Q: How does a binder grip a surface that mixes acidic and basic side chains with greasy patches and tryptophans, where covering a charge costs it its water? That is the problem posed by this site on the signal recognition particle 19 kDa protein from a Candidatus Bathyarchaeota archaeon.

The target sequence is: MRKLEGKCIVWLAYFDASKTRKEGRRVPKKLAVEAPKLEEVIKAAEALNLNPKLKAEAKYPRAWWSKSGYIIVDKKETKNRTLAMLAEKILELRKKK

The starting binder, a nanobody, is: QVQLVESGGGLVQAGDSLTLSCAASGRTDSILISGWFRQHPGKEREFVASIFWSSGDTYYADSVKGRFTISRDDVKNMVYLQMNSLKPEDTAVYYCAARTLDYYGGRPRSEDYWGQGTQVTVSS

Folding the sequences together gives this model.
């Protein structure tokens, strides 16, 4: 399996306040949100210049316009730091309105 | 609300080129992703190409990769599909699409908008 050099895989569950860490949450609950959307992760990654690439789930056609799947982003230092940056940006976007 | 209007369809010969245009109006600042889909006679709508508005990153269906190019014009709020080396198999109604993200009371809302379609017919 090829390594994702300088990039990391980001799942929506990482930011989901309704999930435990065993269920897939990767950020502290204070940084998590209810009902996160893939579009929010994409917008956050674009605002942080992390070059997001949307990937569909394996069971669906290769449709780059999927509402489900995961995102590959540039890694900033570590995966955990990158996820924290994304989570903070998502929270910021939600506060604008 | 976003409204999308396609233009540029028509009848062409195999091997020809065509450019489709999609004019966006309304809340265009909320658009994250624009794209093109097509529907062949008697079949379901299929993905053709998409472009992220902020980054300009593009994605293509395997069947059109290398022949079609999606692009956008931020000033005119236009999305284009340049179709080269057209084949009879490309005959379809082509739809412009956009996906938005807005916030209402701190809650994200994502919506998909579609144009009415433009016919492309490629004769052999």
């Amino acid at each position: 399996m090829r390594k994702l050099e300088g990039k990391c895989i980001v799942w929506l569950a990482y930011f989901d306040a309704s999930k435990t860490r065993k269920e897939g949450r990767r950020v502290p609950k204070k940084l998590a949100v209810e009902a996160p959307k893939l579009e929010e992760v994409i917008k956050a990654a674009e605002a942080l210049n992390l070059n997001p690439k949307l990937k569909a789930e394996a069971k669906y056609p290769r449709a780059w316009w999927s509402k489900s799947g995961y995102i590959i982003v540039d890694k900033k230092e570590t995966k955990n730091r990158t996820l924290a940056m994304l989570a903070e940006k998502i929270l910021e976007l939600r506060k604008k309105k | 609300q976003v409204q999308l209007v396609e233009s540029g369809g028509g009848l062409v010969q195999a091997g020809d080129s065509l450019t489709l245009s999609c004019a966006a109006s309304g809340r265009t600042d909320s658009i994250l992703i624009s794209g093109w889909f097509r529907q062949h006679p008697g079949k379901e709508r299929e993905f053709v190409a998409s472009i992220f508005w902020s980054s300009g990153d593009t994605y293509y269906a395997d069947s059109v990769k290398g022949r079609f190019t999606i692009s956008r014009d931020d000033v005119k709020n236009m999305v284009y599909l340049q179709m080269n080396s057209l084949k009879p198999e490309d005959t379809a109604v082509y739809y412009c699409a956009a996906r938005t993200l807005d916030y209402y009371g701190g809650r994200p809302r994502s919506e998909d908008y579609w144009g009415q379609g433009t016919q492309v017919t490629v004769s052999s």

A: It needs nonpolar surface against the greasy patches and polar partners for the charges it covers. Every structure and effect here is predicted, with no binding measurements behind it. Numbering runs sequentially along each chain, not by an antibody scheme. Each candidate is built on and compared with the incumbent, the best design so far.

Q: The binder's I33, in CDR1, rests on target W65, and its F52, in CDR2, on target I42 and L54. Are I33Y and F52N likely to make it stickier?

A: No, likely far less sticky, with no reliable pose. Asparagine probably covers the greasy patch poorly, though the bulkier tyrosine could also be responsible.

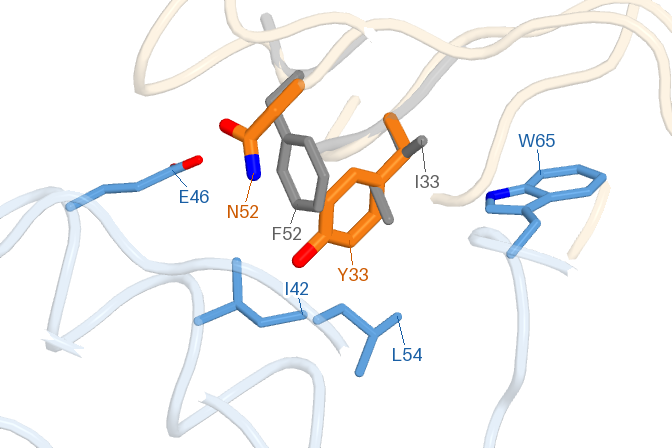
I33Y and F52N overlaid on the earlier pose near target I42, L54 and W65, with old side chains gray, new ones orange and target residues blue. These views use one predicted model apiece and draw its polar contacts as dashes; the discussion ignores those that don't recur across predictions.

Q: In CDR3, binder R99 forms a salt bridge with target E39, lies against W65 and K67, and hydrogen-bonds to the S66 backbone. Does R99S reduce the hold?

A: Yes, the predicted hold is greatly reduced, and the binding position becomes uncertain. Serine presumably lacks both the charge and the reach for those partners.

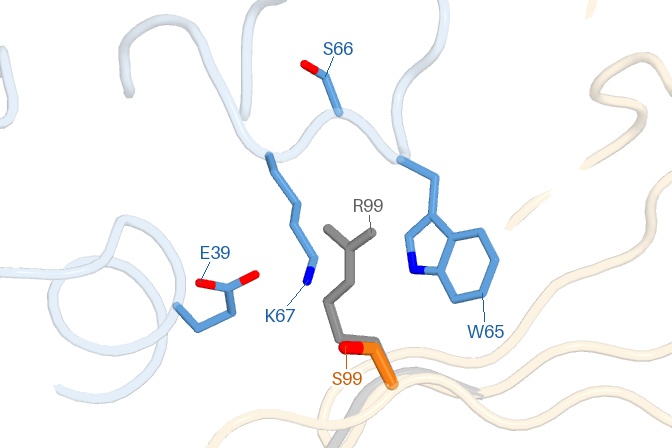
R99S overlaid on the earlier pose beside target E39, W65, S66 and K67.

Q: Should R99E, at that same salt bridge, be considered a downgrade?

A: Yes, a large predicted downgrade, without a dependable complex. Glutamate restores some length but would set a negative charge against target E39.

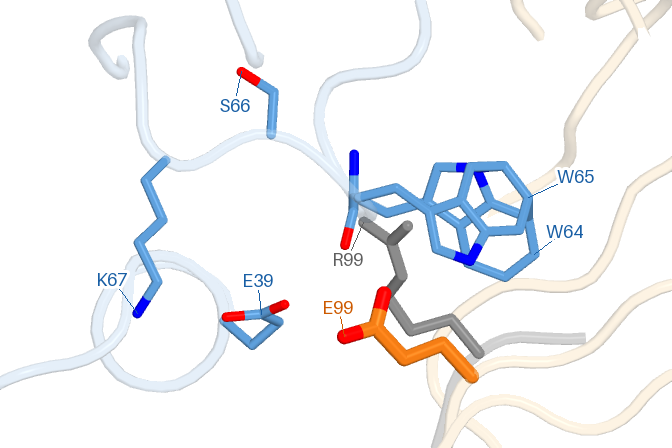
R99E with target E39, W64, W65, S66 and K67.

Q: Binder S110, also in CDR3, hydrogen-bonds to target E39. Could S110T weaken the interaction?

A: Yes, it likely weakens it greatly, leaving no trustworthy pose. Threonine keeps the hydroxyl and adds only a methyl group, so the contacts do not explain this.

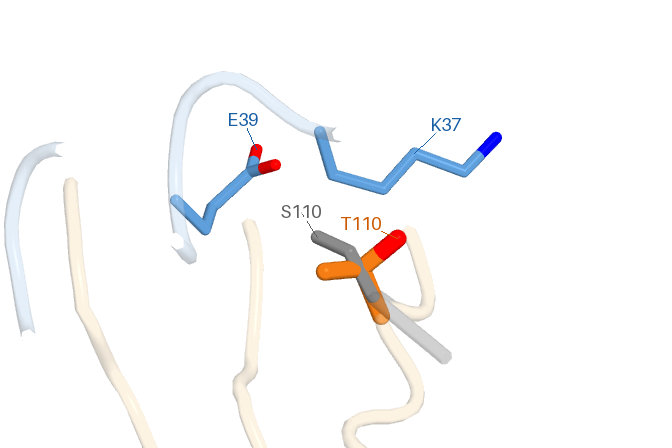
S110T beside target K37 and E39.

Q: In CDR2, binder S54 touches target E46, and binder D57 forms a salt bridge with target K53. With S54K and D57N, would the binder hold more firmly?

A: Yes, more firmly in the prediction, and this candidate becomes the incumbent. Binder K54 lies against E46, while N57 gives up the salt bridge and only grazes target N51 and P52. Binder L32, F37 and F52 gain contacts with target I42, W64 and P52, respectively. A more positive loop may suit the acidic E46, but neither change can be credited alone.

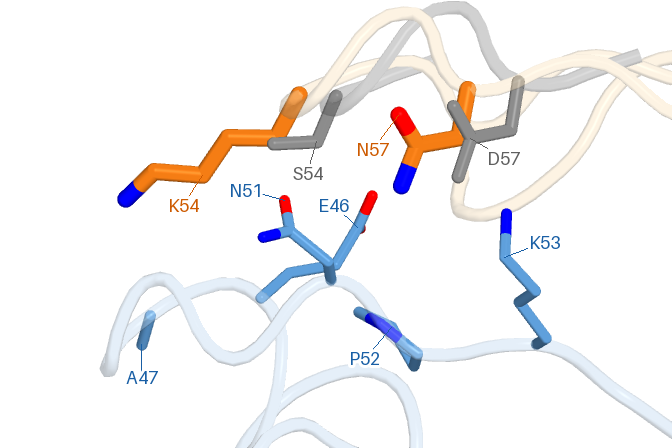
S54K and D57N near target E46, N51, P52 and K53.

Q: The binder's CDR3 residue P108 sits against target K37, E40 and R94, and its S110 against E39. Are P108F and S110G likely to make it stickier?

A: No, likely much less sticky, with no convincing placement. Removing proline and adding glycine could loosen the loop, and phenylalanine may be too large for this spot.

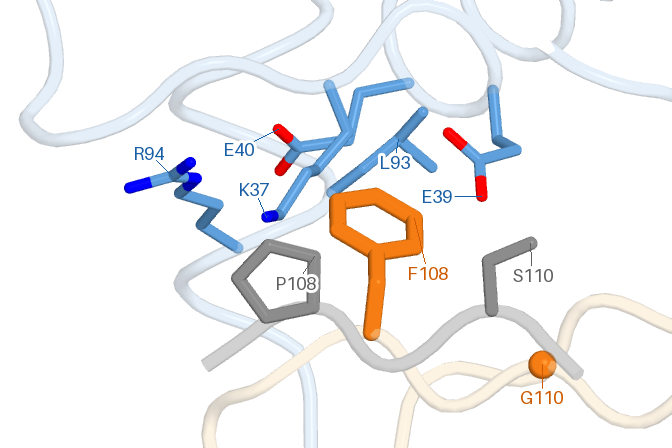
P108F and S110G among target K37, E39, E40 and R94.

Q: Binder Y59, in CDR2, lies along target K53 and L54 and hydrogen-bonds to the L54 backbone. Does Y59I, with P108N at the proline just discussed, reduce the hold?

A: Yes, the modelled hold falls sharply and the pose is unresolved. Isoleucine cannot make that hydrogen bond, and the loop again loses proline's rigidity. Either could matter.

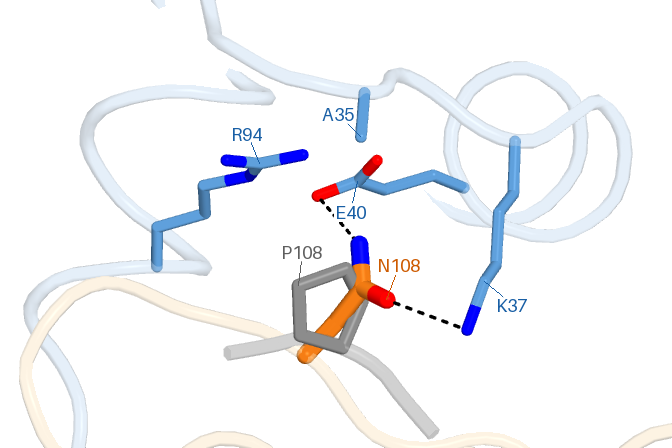
P108N near target K37, E40 and R94.

Q: Binder L32, in CDR1, touches target E39, I42 and K43, while L101, in CDR3, touches E39, E40 and K43. Is L32Q with L101E a downgrade?

A: Yes, a steep predicted downgrade, with no credible pose. Charged side chains have greasy stems, which these leucines probably cover. Polar replacements would do that less well, and glutamate adds an acid beside two others.

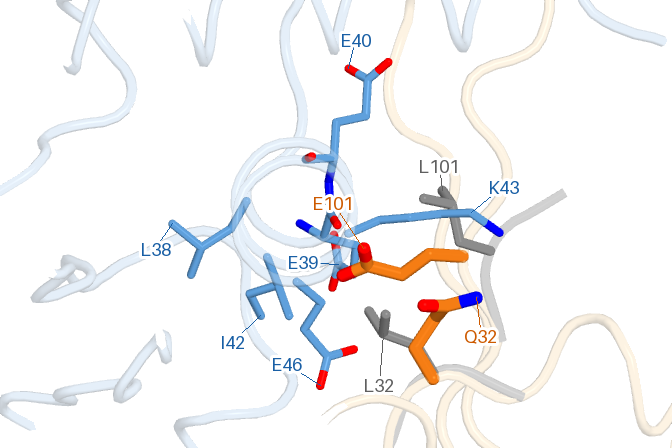
L32Q and L101E overlaid on the earlier pose near target E39, E40, I42 and K43.

Q: Binder F52 now meets target I42, E46 and P52. Could F52Y, with L101K beside target E39, E40 and K43, weaken the interaction?

A: Yes, it likely weakens it severely, and no pose is secure. Lysine might seem suited to the glutamates, but it also faces K43, and tyrosine's hydroxyl may crowd its patch. The two effects cannot be separated.

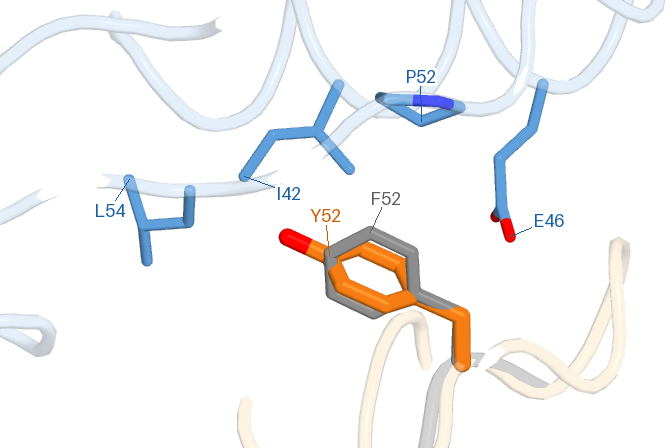
F52Y overlaid on the earlier pose near target I42, E46, P52 and L54.

Q: Binder R99 now pairs with target E39, touches W64 and W65, and hydrogen-bonds to the backbone of both. With R99K, plus F52L at the I42 patch, would the binder hold more firmly?

A: Yes, it is predicted to, and this becomes the incumbent. K99 keeps the salt bridge and both tryptophan contacts, though not the backbone bonds, and L52 still meets target I42 and P52. Hydrogen bonds from binder S55 to target E46 and from Y59 to the L54 backbone disappear, as does close packing of binder Y103 against E40. The essential chemistry seems preserved, but the contacts do not explain the gain.

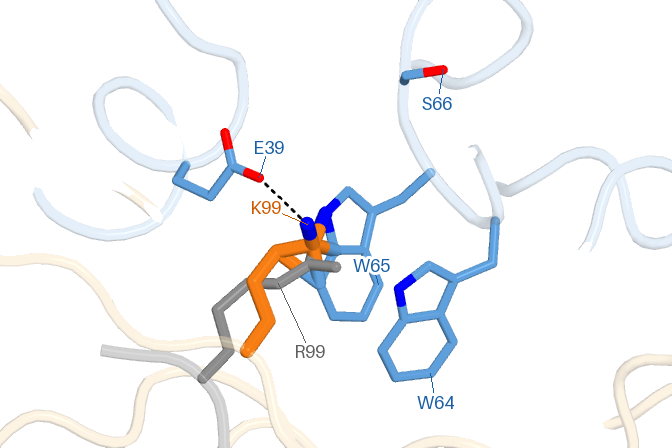
R99K beside target E39, W64, W65 and S66.

Q: Binder K99 bridges to target E39, and L101 still lies over E39, E40 and K43. Are K99D and L101W likely to make the binder stickier?

A: No, likely far less sticky, with no settled pose. An acid at 99 probably repels E39, as with R99E, and tryptophan's bulk may add to the trouble.

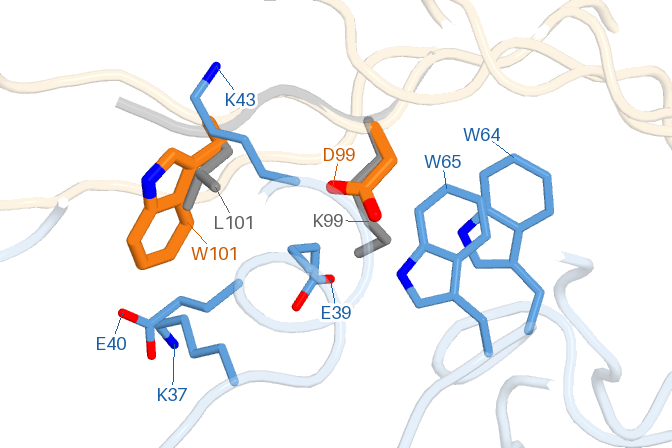
K99D and L101W overlaid on the earlier pose near target E39, E40, K43, W64 and W65.

Q: Binder L52 covers target I42 and P52. Does L52A, with L101P at the other leucine's charged patch, reduce the hold?

A: Yes, the computed hold drops greatly, and the placement is unreliable. Both changes shorten a nonpolar side chain, and proline could also distort CDR3.

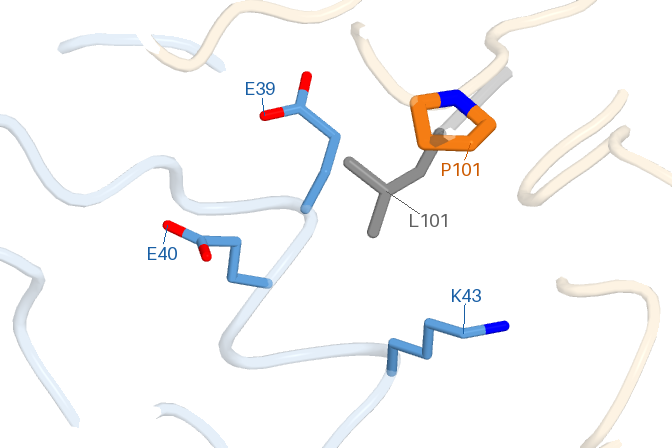
L101P overlaid on the earlier pose near target E39, E40 and K43.

Q: Binder I33 now touches target W64, and S110 hydrogen-bonds to E39. Is I33N with S110N a downgrade?

A: Yes, a predicted downgrade. N33 reaches both W64 and W65, while N110 touches E39 without the hydrogen bond. Binder S55 and Y59 regain their bonds to the target, yet that does not compensate. A polar amide may be a poorer neighbor for tryptophan than isoleucine, though the change at 110 could contribute.

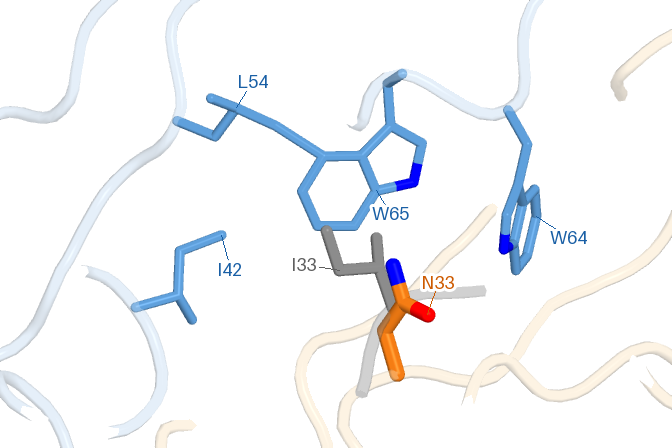
I33N near target I42, L54, W64 and W65.

Q: Could L52I and L101I, at the leucines facing target I42 and P52 and target E39, E40 and K43, weaken the interaction?

A: Yes, they likely weaken it greatly, leaving the pose in doubt. Isoleucine is just as greasy but branches nearer the backbone, so shape probably matters at one or both positions.

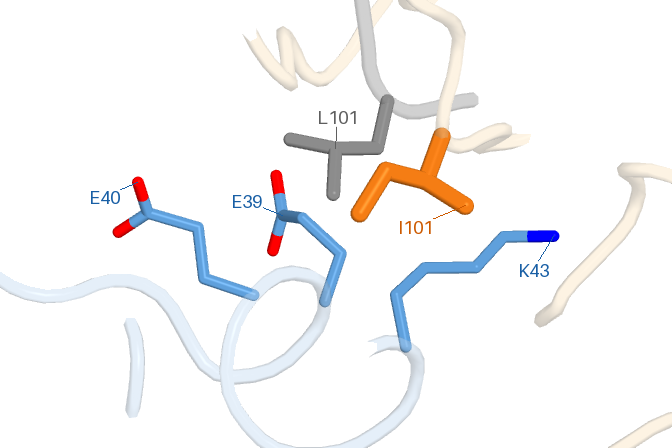
L101I beside target E39, E40 and K43.

Q: Binder Y103, in CDR3, hydrogen-bonds to target E40 and lies against L93 and R94. With Y103F, would the binder hold more firmly?

A: No, about as firmly in the prediction, so the incumbent stays. F103 loses the hydrogen bond but touches all three residues, suggesting that the ring suffices in this design.

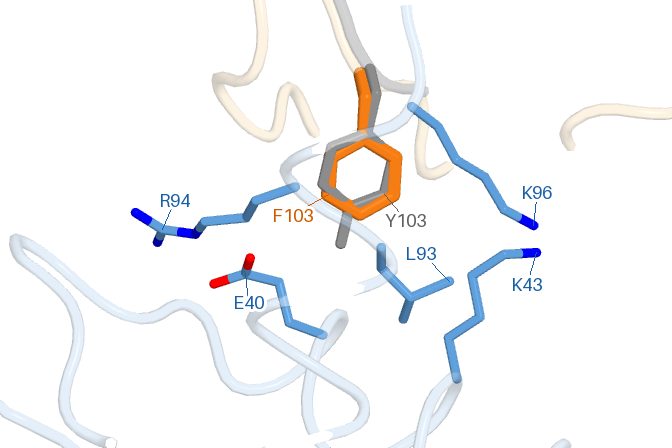
Y103F near target E40, L93 and R94.

Q: Binder S110 still hydrogen-bonds to target E39. Is S110T, on this incumbent, likely to make the binder stickier?

A: Yes, likely stickier, and it becomes the incumbent. T110 touches both K37 and E39, though the hydrogen bond is gone. Binder framework residues E44 and F47 gain contacts with target P61 and A56, and binder L52 reaches E46. The same change fared very badly in the starting design, so its value seems to depend on the intervening changes, perhaps through a small shift in pose.

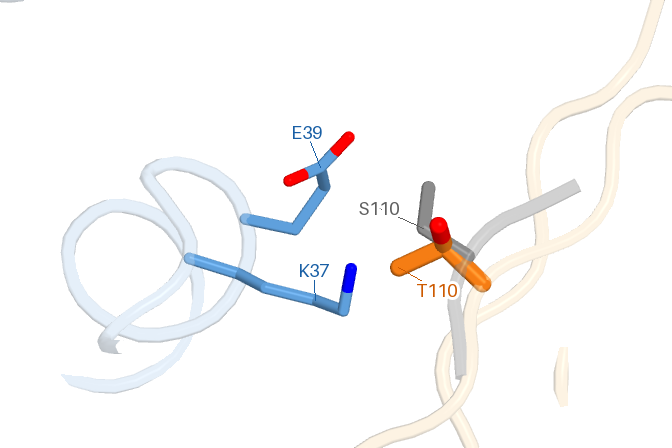
S110T with target K37 and E39.

Q: Binder G35, in CDR1, only brushes target W64, while S55, in CDR2, hydrogen-bonds to E46 through both side chain and backbone. Do G35A and S55A reduce the hold?

A: Yes, the predicted hold is much reduced. A35 presses against W64, and A55 touches target P52 and keeps only the backbone bond to E46. Binder D112 gains contact with W65, but the new contacts of binder E44, F47 and L52 vanish. The lost hydroxyl may be costly, or the added methyl at 35 may nudge the binder out of place.

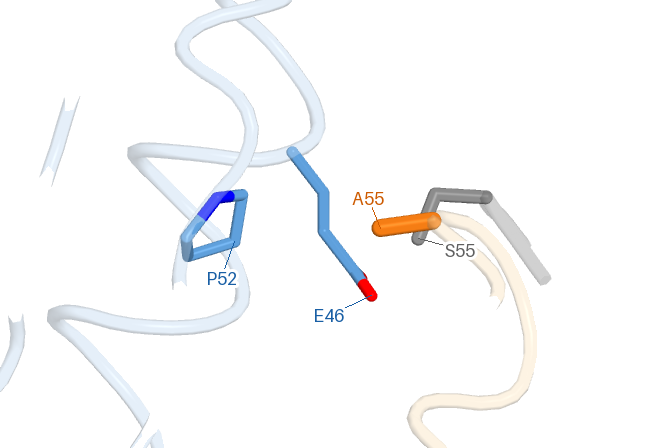
S55A beside target E46 and P52.

Q: Binder G106, in CDR3, lies just within reach of target R94 and K96. Is G106P a downgrade?

A: Yes, a predicted downgrade. P106 makes only a glancing contact with R94. So little contact changes that the likelier cause is a backbone shape that glycine allows and proline resists.

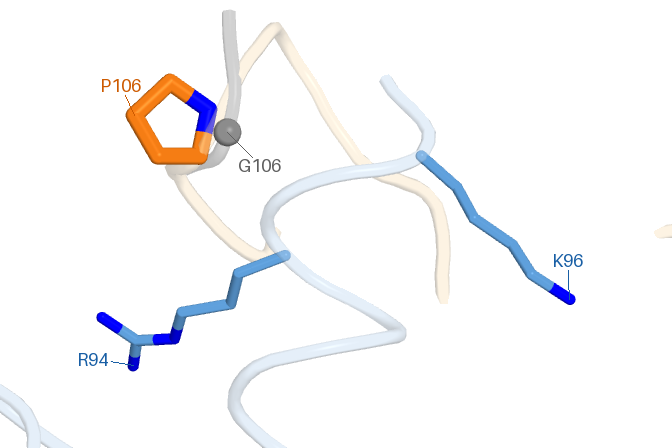
G106P near target R94 and K96.

Q: Binder Y103 now hydrogen-bonds to target E40 and nestles against E40, L93 and R94. Could Y103F weaken this incumbent's interaction?

A: Yes, it likely weakens it greatly. F103 keeps those neighbors without the hydrogen bond. Binder N57 gains a bond to target N51 and a contact with K53, but binder E44, F47 and L52 lose their recently gained contacts. Since Y103F was neutral before S110T, the hydroxyl may matter specifically for the pose adopted with T110.

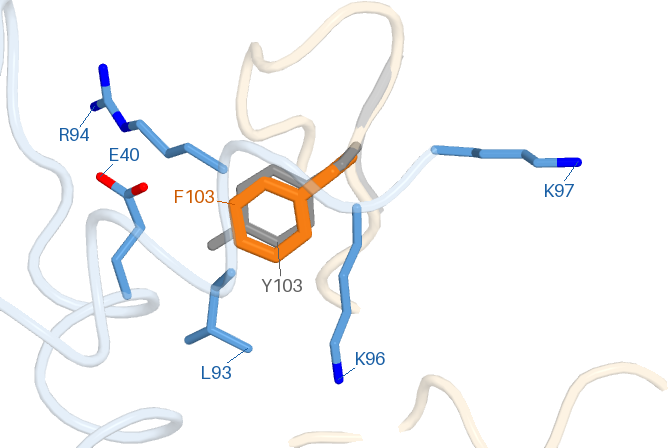
Y103F among target E40, L93, R94, K96 and K97.

Q: Which design comes out best?

A: The one carrying F52L, S54K, D57N, R99K and S110T. It is predicted to bind far better than the start, with a confidently modelled interface.

Its sequence is: QVQLVESGGGLVQAGDSLTLSCAASGRTDSILISGWFRQHPGKEREFVASILWKSGNTYYADSVKGRFTISRDDVKNMVYLQMNSLKPEDTAVYYCAAKTLDYYGGRPRTEDYWGQGTQVTVSS

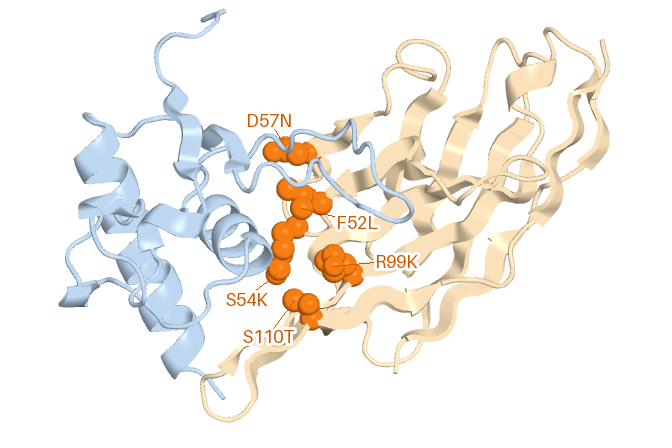
The final complex, with the target pale blue, the binder pale orange and side chains differing from the start as orange spheres.

Q: What does this target want from a binder?

A: The predictions favor a long, positive side chain at binder position 99, pairing with target E39 and lying against W64 and W65. Binder I33, F37 and F47 add nonpolar cover around those tryptophans. Leucines at 32, 52 and 101 fit the helix bearing target E39, I42 and K43, although the evidence for each comes from paired changes.

In CDR2, the favored design has K54 with N57, and S55 and Y59 supply hydrogen bonds to target E46 and the P52 backbone. In CDR3, the predictions favor tyrosine at 103 against target E40, L93 and R94, glycine at 106 and proline at 108. Threonine at 110 helps only in the later design.

They argue against an acid or serine at 99, proline at 106, and combinations that make the nonpolar contacts polar, shorter or differently shaped. Even a single methyl or hydroxyl can have a different predicted effect once the rest of the binder changes.